Mutating a minibinder against a CopG family regulator

The target is a CopG family transcriptional regulator, or possibly one domain of it. Its site is a largely nonpolar patch of strands and loops, rich in leucine and glycine, with histidines and serines alongside. All structures and binding outcomes here are computer predictions, not measurements.

Target sequence: MGEQQKALVAQPRPKGGETEKITINLGPVDLGQIDLLVEEGFYSNRTDLIRTAIRNQLAIHAQAVSETVTRRALVLGLQHFSRQDLEAAQAAHQRLDIHVLGLASIASDVTPELALATIESIVVLGAFHASAAVKAALAGRIR

Starting binder, 70 residues: SRTMLDSYEEYFYFLMSLAENDEEVEFGIAFYLGNLPQFKQIAKKEEPDFNEEEAEKSIKKMIEEYRASR

Folding the sequences together gives this model.
């Protein structure tokens, strides 16, 4: 039994732009199920399963990922904007372009005026959570 | 009106709308559940009444019902 269960560590590979190593921690139930599938021959090793799962998930979102990557500032999953985040942007005279594939949320204590002062555009594929007043104020900037 | 949990469940159905087969449904569910720890942190900050156990139960029930409806 190897001691690979605490973290996935790719074996050394040629360095450069071909691949990069990431390290993740998985719980024992998930690792057990992964190892069973590898032992049964569905996948060559843990890495094969994980890379396949990532490719399949990216394929699920392929159109949105492609469009978001060309615009930069891709956020996959969850992005939350607090009142402090927006106040900091306002103080810095900066306006935000929000691009999320997943759930974007604006804190309930953000006023329509603060949102208008700090948010230039919103592109959300998924769900957008904000107060009704903020959504109404930003309606012309939601694409 | 809408809670953080309502929005997070809306996001689930968006992910399911992207899936074209059962394999993609299951990977979508895994990705969704991978977001859950971060979602709970946000929801606790935004909603003082947020109950993690009730939210997890609601999410589990939603996923079970979705699988049964396919």
């Amino acid at each position: 039994m190897g001691e690979q269960q605490k973290a996935l560590v790719a074996q050394p590979r040629p360095k450069g732009g071909e691949t990069e190593k990431i390290t993740i921690n998985l719980g024992p139930v998930d690792l057990g199920q992964i190892d069973l599938l590898v032992e049964e021959g569905f996948y060559s090793n843990r890495t094969d399963l994980i890379r396949t799962a990532i490719r399949n998930q990216l394929a699920i979102h392929a159109q949105a990922v492609s469009e978001t990557v060309t615009r930069r500032a891709l956020v996959l999953g969850l992005q939350h904007f607090s009142r402090q985040d927006l106040e900091a942007a306002q103080a810095a005279h900066q306006r935000l372009d929000i691009h999320v594939l997943g759930l974007a949320s604006i804190a309930s204590d953000v006023t329509p005026e603060l949102a208008l002062a700090t948010i230039e555009s919103i592109v959300v594929l998924g769900a957008f959570h904000a107060s009704a007043a903020v959504k109404a104020a930003l309606a012309g900037r939601i694409r | 009106s809408r809670t953080m949990l309502d929005s997070y469940e809306e996001y689930f159905y968006f992910l399911m709308s992207l899936a074209e087969n059962d394999e993609e449904v299951e990977f979508g569910i895994a990705f969704y559940l991978g977001n859950l720890p971060q979602f709970k942190q946000i929801a606790k900050k935004e909603e003082p009444d947020f109950n993690e156990e009730e939210a997890e139960k609601s999410i589990k029930k939603m996923i079970e019902e979705y699988r049964a409806s396919r």

The binder meets the site with two helices. Each mutant is compared with the parent, the best design up to that point, and every mutation is in the binder.

What is the verdict on threonine in place of Met4 together with lysine in place of Glu46? Unfavourable, with far weaker predicted binding. Met4 lies against target Ser105 and His129, while Glu46 hydrogen-bonds to target His80 and Ser108. The mutant has no reliable pose. A shortened side chain or a reversed charge could each be responsible.

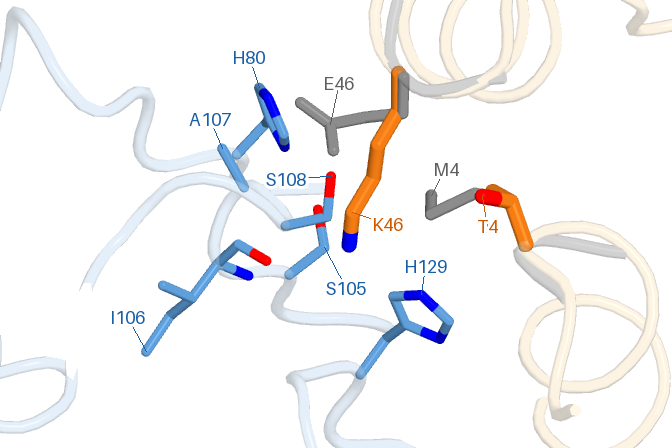
Threonine for Met4 and lysine for Glu46, overlaid on the parent's pose near target His80, Ser105, Ser108 and His129, with old side chains gray, new ones orange and target residues blue. Only one of the repeated predictions is pictured each time, with dashes for its possible hydrogen bonds; some don't hold up in repeat predictions, and the text doesn't count them.

Does phenylalanine in place of Met4 increase, decrease or preserve binding? It increases predicted binding. This first-helix position keeps target Ser105 and His129 and now reaches Leu103, so the broad ring probably covers the strands better. The pose shifts, costing binder Asn35 its packing with target Leu78 and binder Glu46 its bond to target His80. Even so, this mutant becomes the parent.

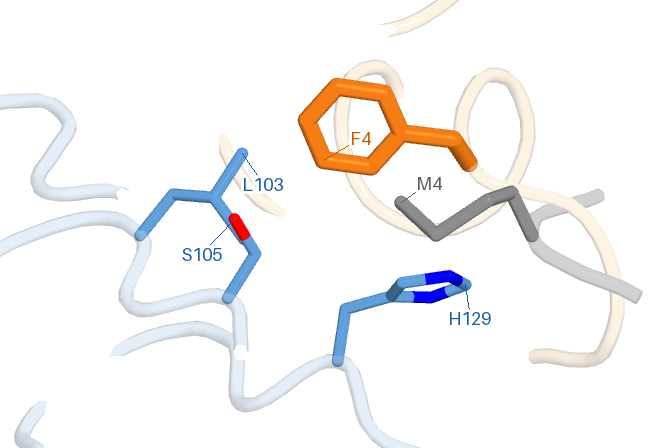
Phenylalanine for Met4, with target Leu103, Ser105 and His129.

What is the expected affinity change with serine in place of Thr3? None to speak of. Either loop residue only grazes target His129, so threonine's methyl group seems to add little. The parent stays.

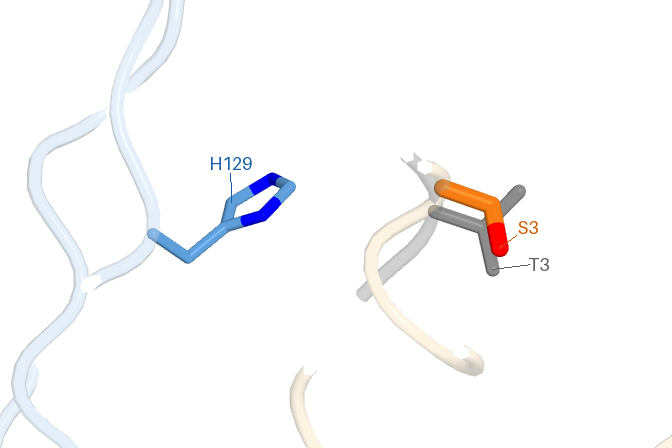
Serine for Thr3, with target His129.

Is the binder improved by alanine in place of Ser7? It appears not; predicted binding worsens. Serine, in the first helix, both touches target His129 and hydrogen-bonds to it. Alanine keeps the touch in a shifted pose but has no hydroxyl, suggesting that the bond matters. Ser7 is retained.

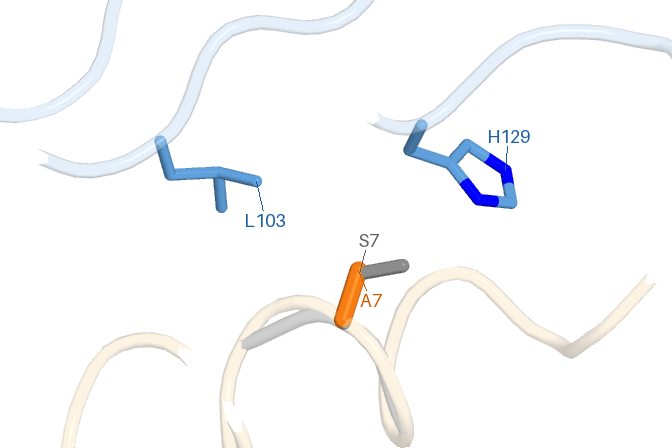
Alanine for Ser7, with the parent overlaid on the mutant's pose near target Leu103 and His129.

Does tryptophan in place of Phe31, with glutamate in place of Ile42, reduce affinity? Yes, predicted affinity falls sharply. In the parent's second helix, Phe31 rests on target Leu76 and Gly77, and Ile42 on His80. No dependable pose emerges for the mutant. The larger ring may not fit, or the charge may spoil nonpolar packing.

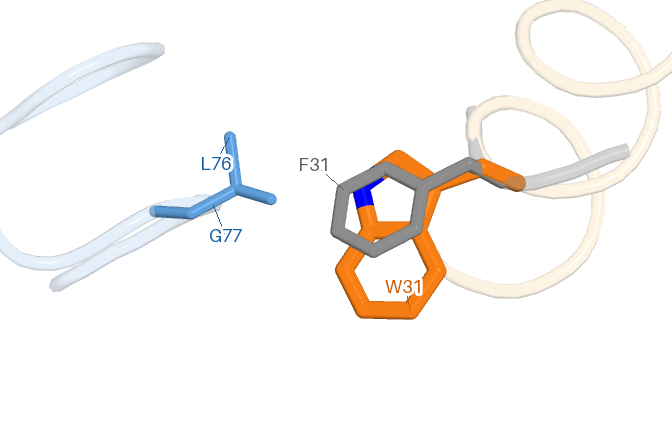
Tryptophan for Phe31, overlaid on the parent's pose near target Leu76 and Gly77.

Will binding be kept, gained or lost with threonine in place of Phe39 and arginine in place of Glu46? A large loss is predicted, with no settled pose. Phe39 only brushes target Leu78, but Glu46 hydrogen-bonds to the side chain and backbone of target Ser108. Arginine cannot stand in as an acceptor. Both positive substitutions here fare badly, though each comes with another mutation.

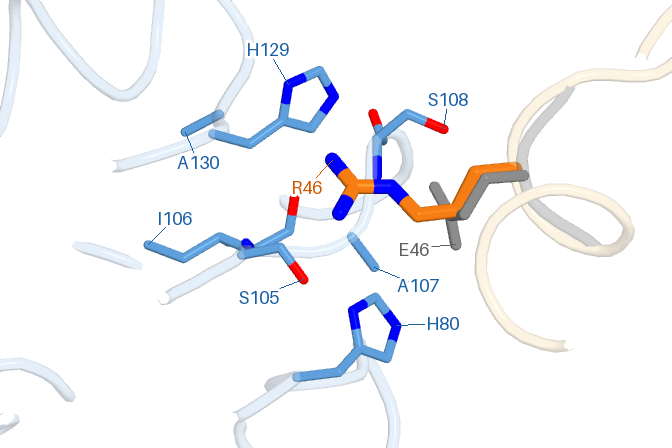
Arginine for Glu46, overlaid on the parent's pose near target His80, Ala107 and Ser108.

What is the verdict on histidine in place of Phe14 plus asparagine in place of Ile42? Strongly unfavourable for predicted binding. Phe14, in the first helix, covers target Leu101, Gly102, Leu125 and Gly126, and Ile42 meets target His80. The mutant cannot be placed confidently, plausibly because two greasy contacts turn polar at once.

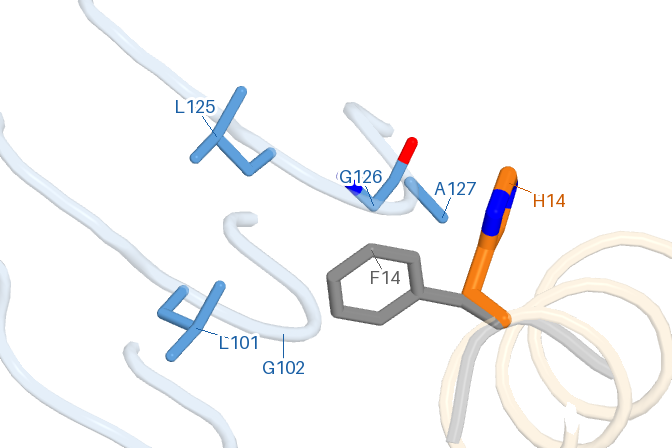
Histidine for Phe14, overlaid on the parent's pose near target Leu101, Gly102, Leu125 and Gly126.

How should histidine in place of Thr3, with tyrosine in place of Glu23, be classified? As greatly decreasing predicted binding. Binder position 3 skims target His129 before and after, and position 23, in the second helix, has no lasting contact either way. The pose moves, but these contacts do not explain the loss.

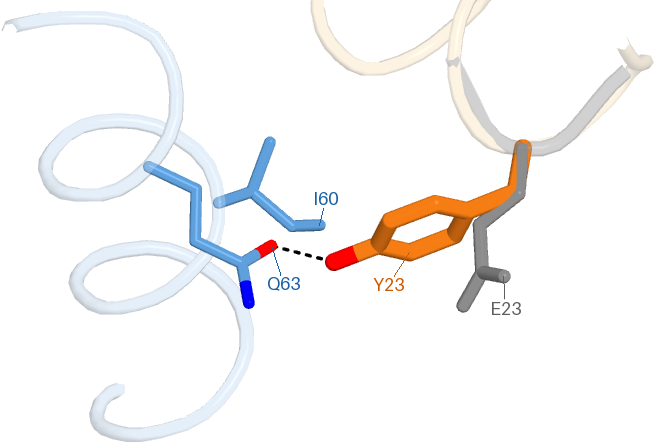
Tyrosine for Glu23, with the parent overlaid on the mutant's pose and target Ile60 and Gln63 drawn.

What affinity change is expected from threonine in place of Phe4 and leucine in place of Tyr8? A large decrease, with no trustworthy pose. Between them, the parent's rings cover target Leu78, Leu103, Ser105 and His129. Smaller side chains probably leave this surface underfilled, although their separate effects are unknown.

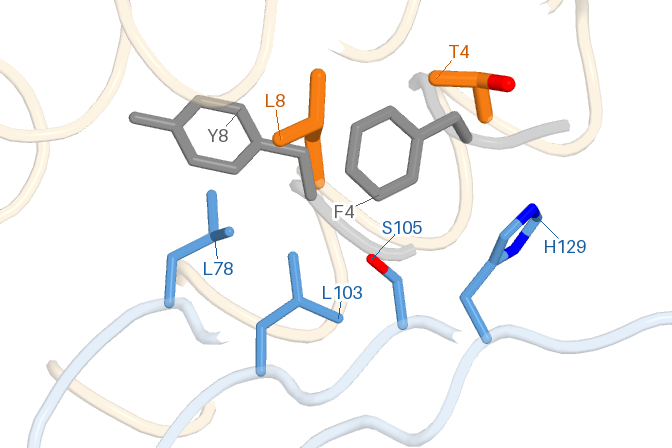
Threonine for Phe4 and leucine for Tyr8, overlaid on the parent's pose near target Leu78, Leu103, Ser105 and His129.

Is the binder improved by isoleucine in place of Ser7 and lysine in place of Glu10? It appears not; modelled binding is far worse, and the pose is uncertain. Isoleucine cannot make serine's hydrogen bond to target His129, and lysine reverses the charge of a residue lying against target Ala127. The alanine mutant makes Ser7 a suspect without clearing the other mutation.

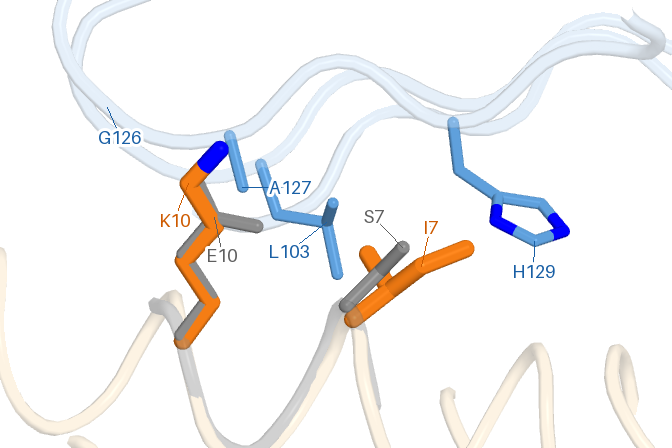
Isoleucine for Ser7 and lysine for Glu10, overlaid on the parent's pose near target Ala127 and His129.

Does alanine in place of Phe27 reduce affinity? No, predicted affinity stays about the same. Neither side chain at this second-helix position makes steady contact with the target, which probably explains why the ring is dispensable. The parent is unchanged.

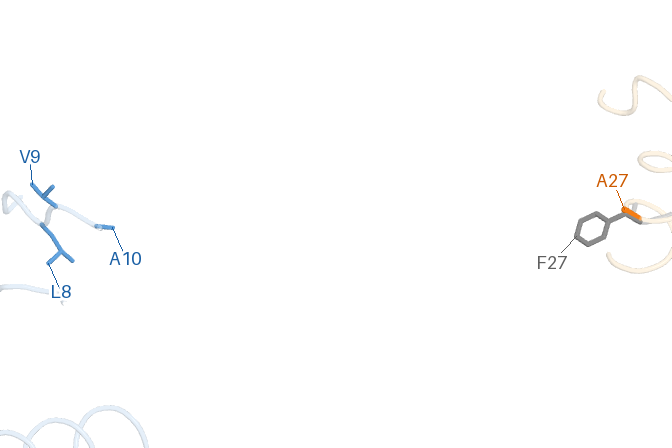
Alanine for Phe27, with target Leu8, Val9 and Ala10.

Is a mutant with serine in place of Phe4 and tyrosine in place of Phe14 expected to keep, gain or lose binding? It is likely to lose a great deal, and it finds no convincing pose. Serine gives up the ring over target Leu103, while tyrosine brings a hydroxyl toward target Leu101 and Leu125. Either could weaken the nonpolar interface.

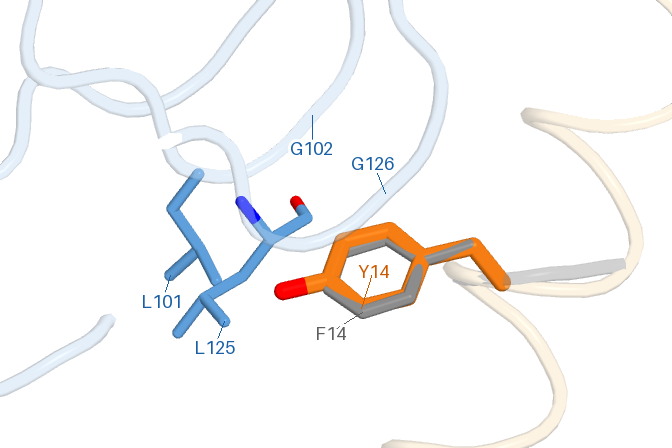
Tyrosine for Phe14, overlaid on the parent's pose near target Leu101, Gly102, Leu125 and Gly126.

What is the verdict on asparagine in place of Ala19 with aspartate in place of Asn35? Favourable: predicted binding improves. Binder loop position 19 stays clear of the target. In the second helix, Asn35 hardly meets target Leu78, whereas aspartate packs against it and hydrogen-bonds to its backbone. A carboxylate suits an exposed backbone NH, making this the likelier cause, though it is not tested alone. The pose shifts and binder Phe14 loses target Gly102. Both mutations pass into the new parent.

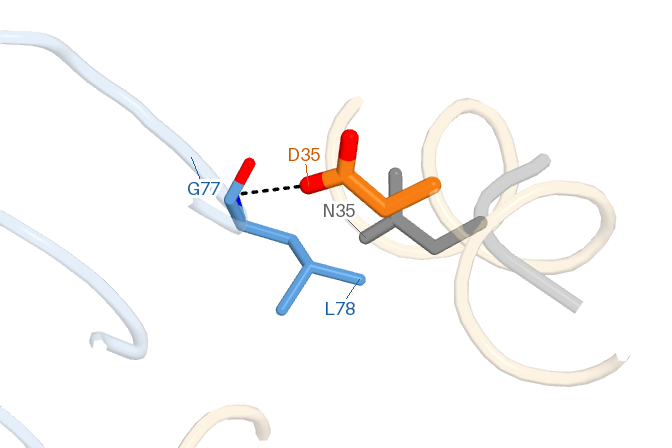
Aspartate for Asn35, with target Gly77 and Leu78.

Is binding increased, decreased or unchanged by tryptophan in place of Phe14 and serine in place of Asp35? Greatly decreased, by prediction. Tryptophan keeps the old contacts and adds target Gly102, but serine loses the backbone bond and most of the contact with target Leu78. In the shifted pose, binder Gln38 bonds to that backbone instead. These gains evidently fall short, whether the cost lies in losing aspartate or in accommodating a bulkier ring.

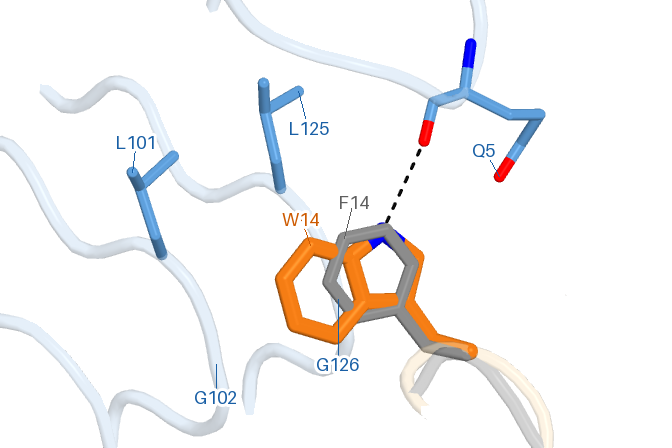
Tryptophan for Phe14, with the parent overlaid on the mutant's pose near target Leu101, Gly102, Leu125 and Gly126.

What is the expected affinity change with arginine in place of Tyr11 and leucine in place of Phe14? A steep decrease, leaving no reliable pose. Tyr11 lies over target Gly77, Gly102 and Leu103, beside the leucines that Phe14 covers. Glycines leave room for flat rings, which a flexible charged chain and a branched one may replace poorly.

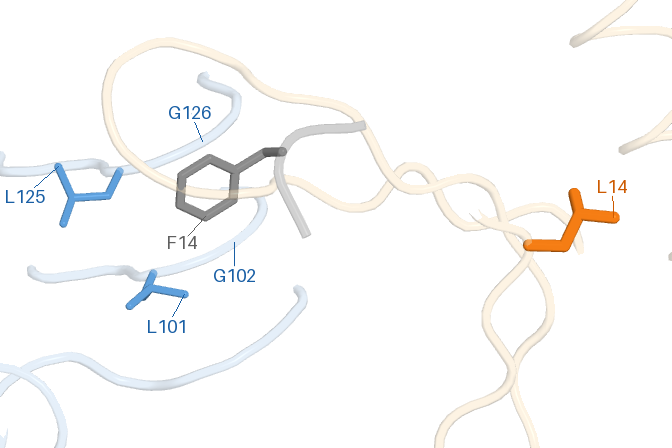
Leucine for Phe14, overlaid on the parent's pose near target Leu101, Gly102, Leu125 and Gly126.

Is the binder improved by glycine in place of Ser7? It appears not; computed binding is far worse. Glycine loses both the bond and the packing with target His129, only grazing Leu103 and Ala127. The pose shifts, and binder Phe4 lets go of target Leu103. Glycine may also loosen the helix, adding to the cost of the missing hydroxyl.

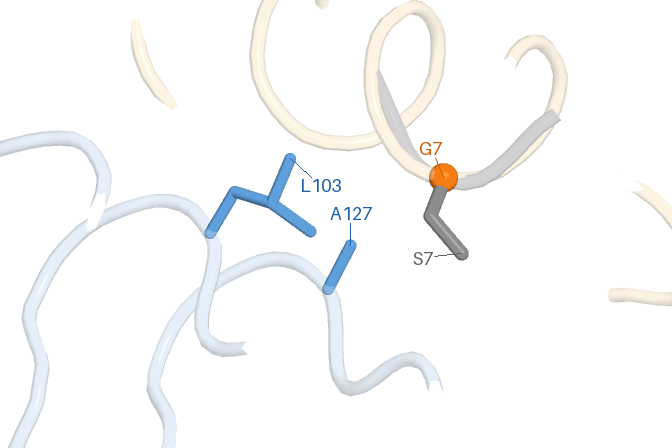
Glycine for Ser7, with the parent overlaid on the mutant's pose near target Leu103 and Ala127.

The best design carries phenylalanine in place of Met4, asparagine in place of Ala19 and aspartate in place of Asn35. It is predicted to bind far better than the start, with a confidently modelled interface.

Final sequence: SRTFLDSYEEYFYFLMSLNENDEEVEFGIAFYLGDLPQFKQIAKKEEPDFNEEEAEKSIKKMIEEYRASR

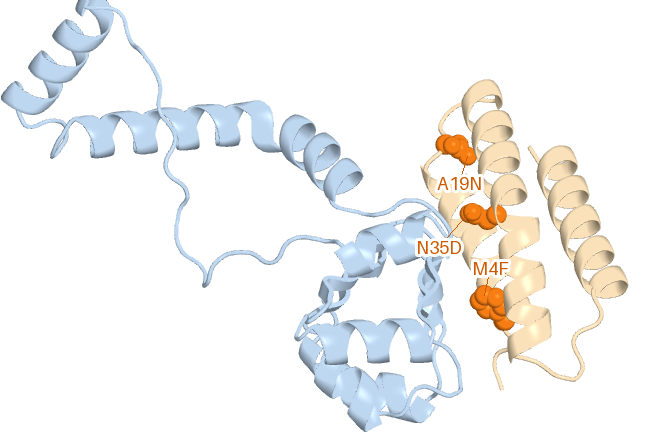
The final complex, with the target pale blue, the binder pale orange and side chains that differ from the start as orange spheres.

The predictions favor a first helix that lays aromatic rings over the target's leucines and glycines, using Phe4, Tyr8, Tyr11 and Phe14, with Ser7 hydrogen-bonding to target His129. On the second helix, they favor nonpolar Phe31 and Ile42 along target Leu76 to His80, and carboxylates at binder positions 35 and 46 to engage the target's Leu78 backbone and Ser108.

Only Phe4 and Ser7 are supported by single mutations; the other preferences rest on contacts and paired changes. With that caution, the predictions argue against shrinking the interface rings or making them polar, removing the Ser7 hydroxyl, and putting positive charges at binder positions 10, 11 or 46.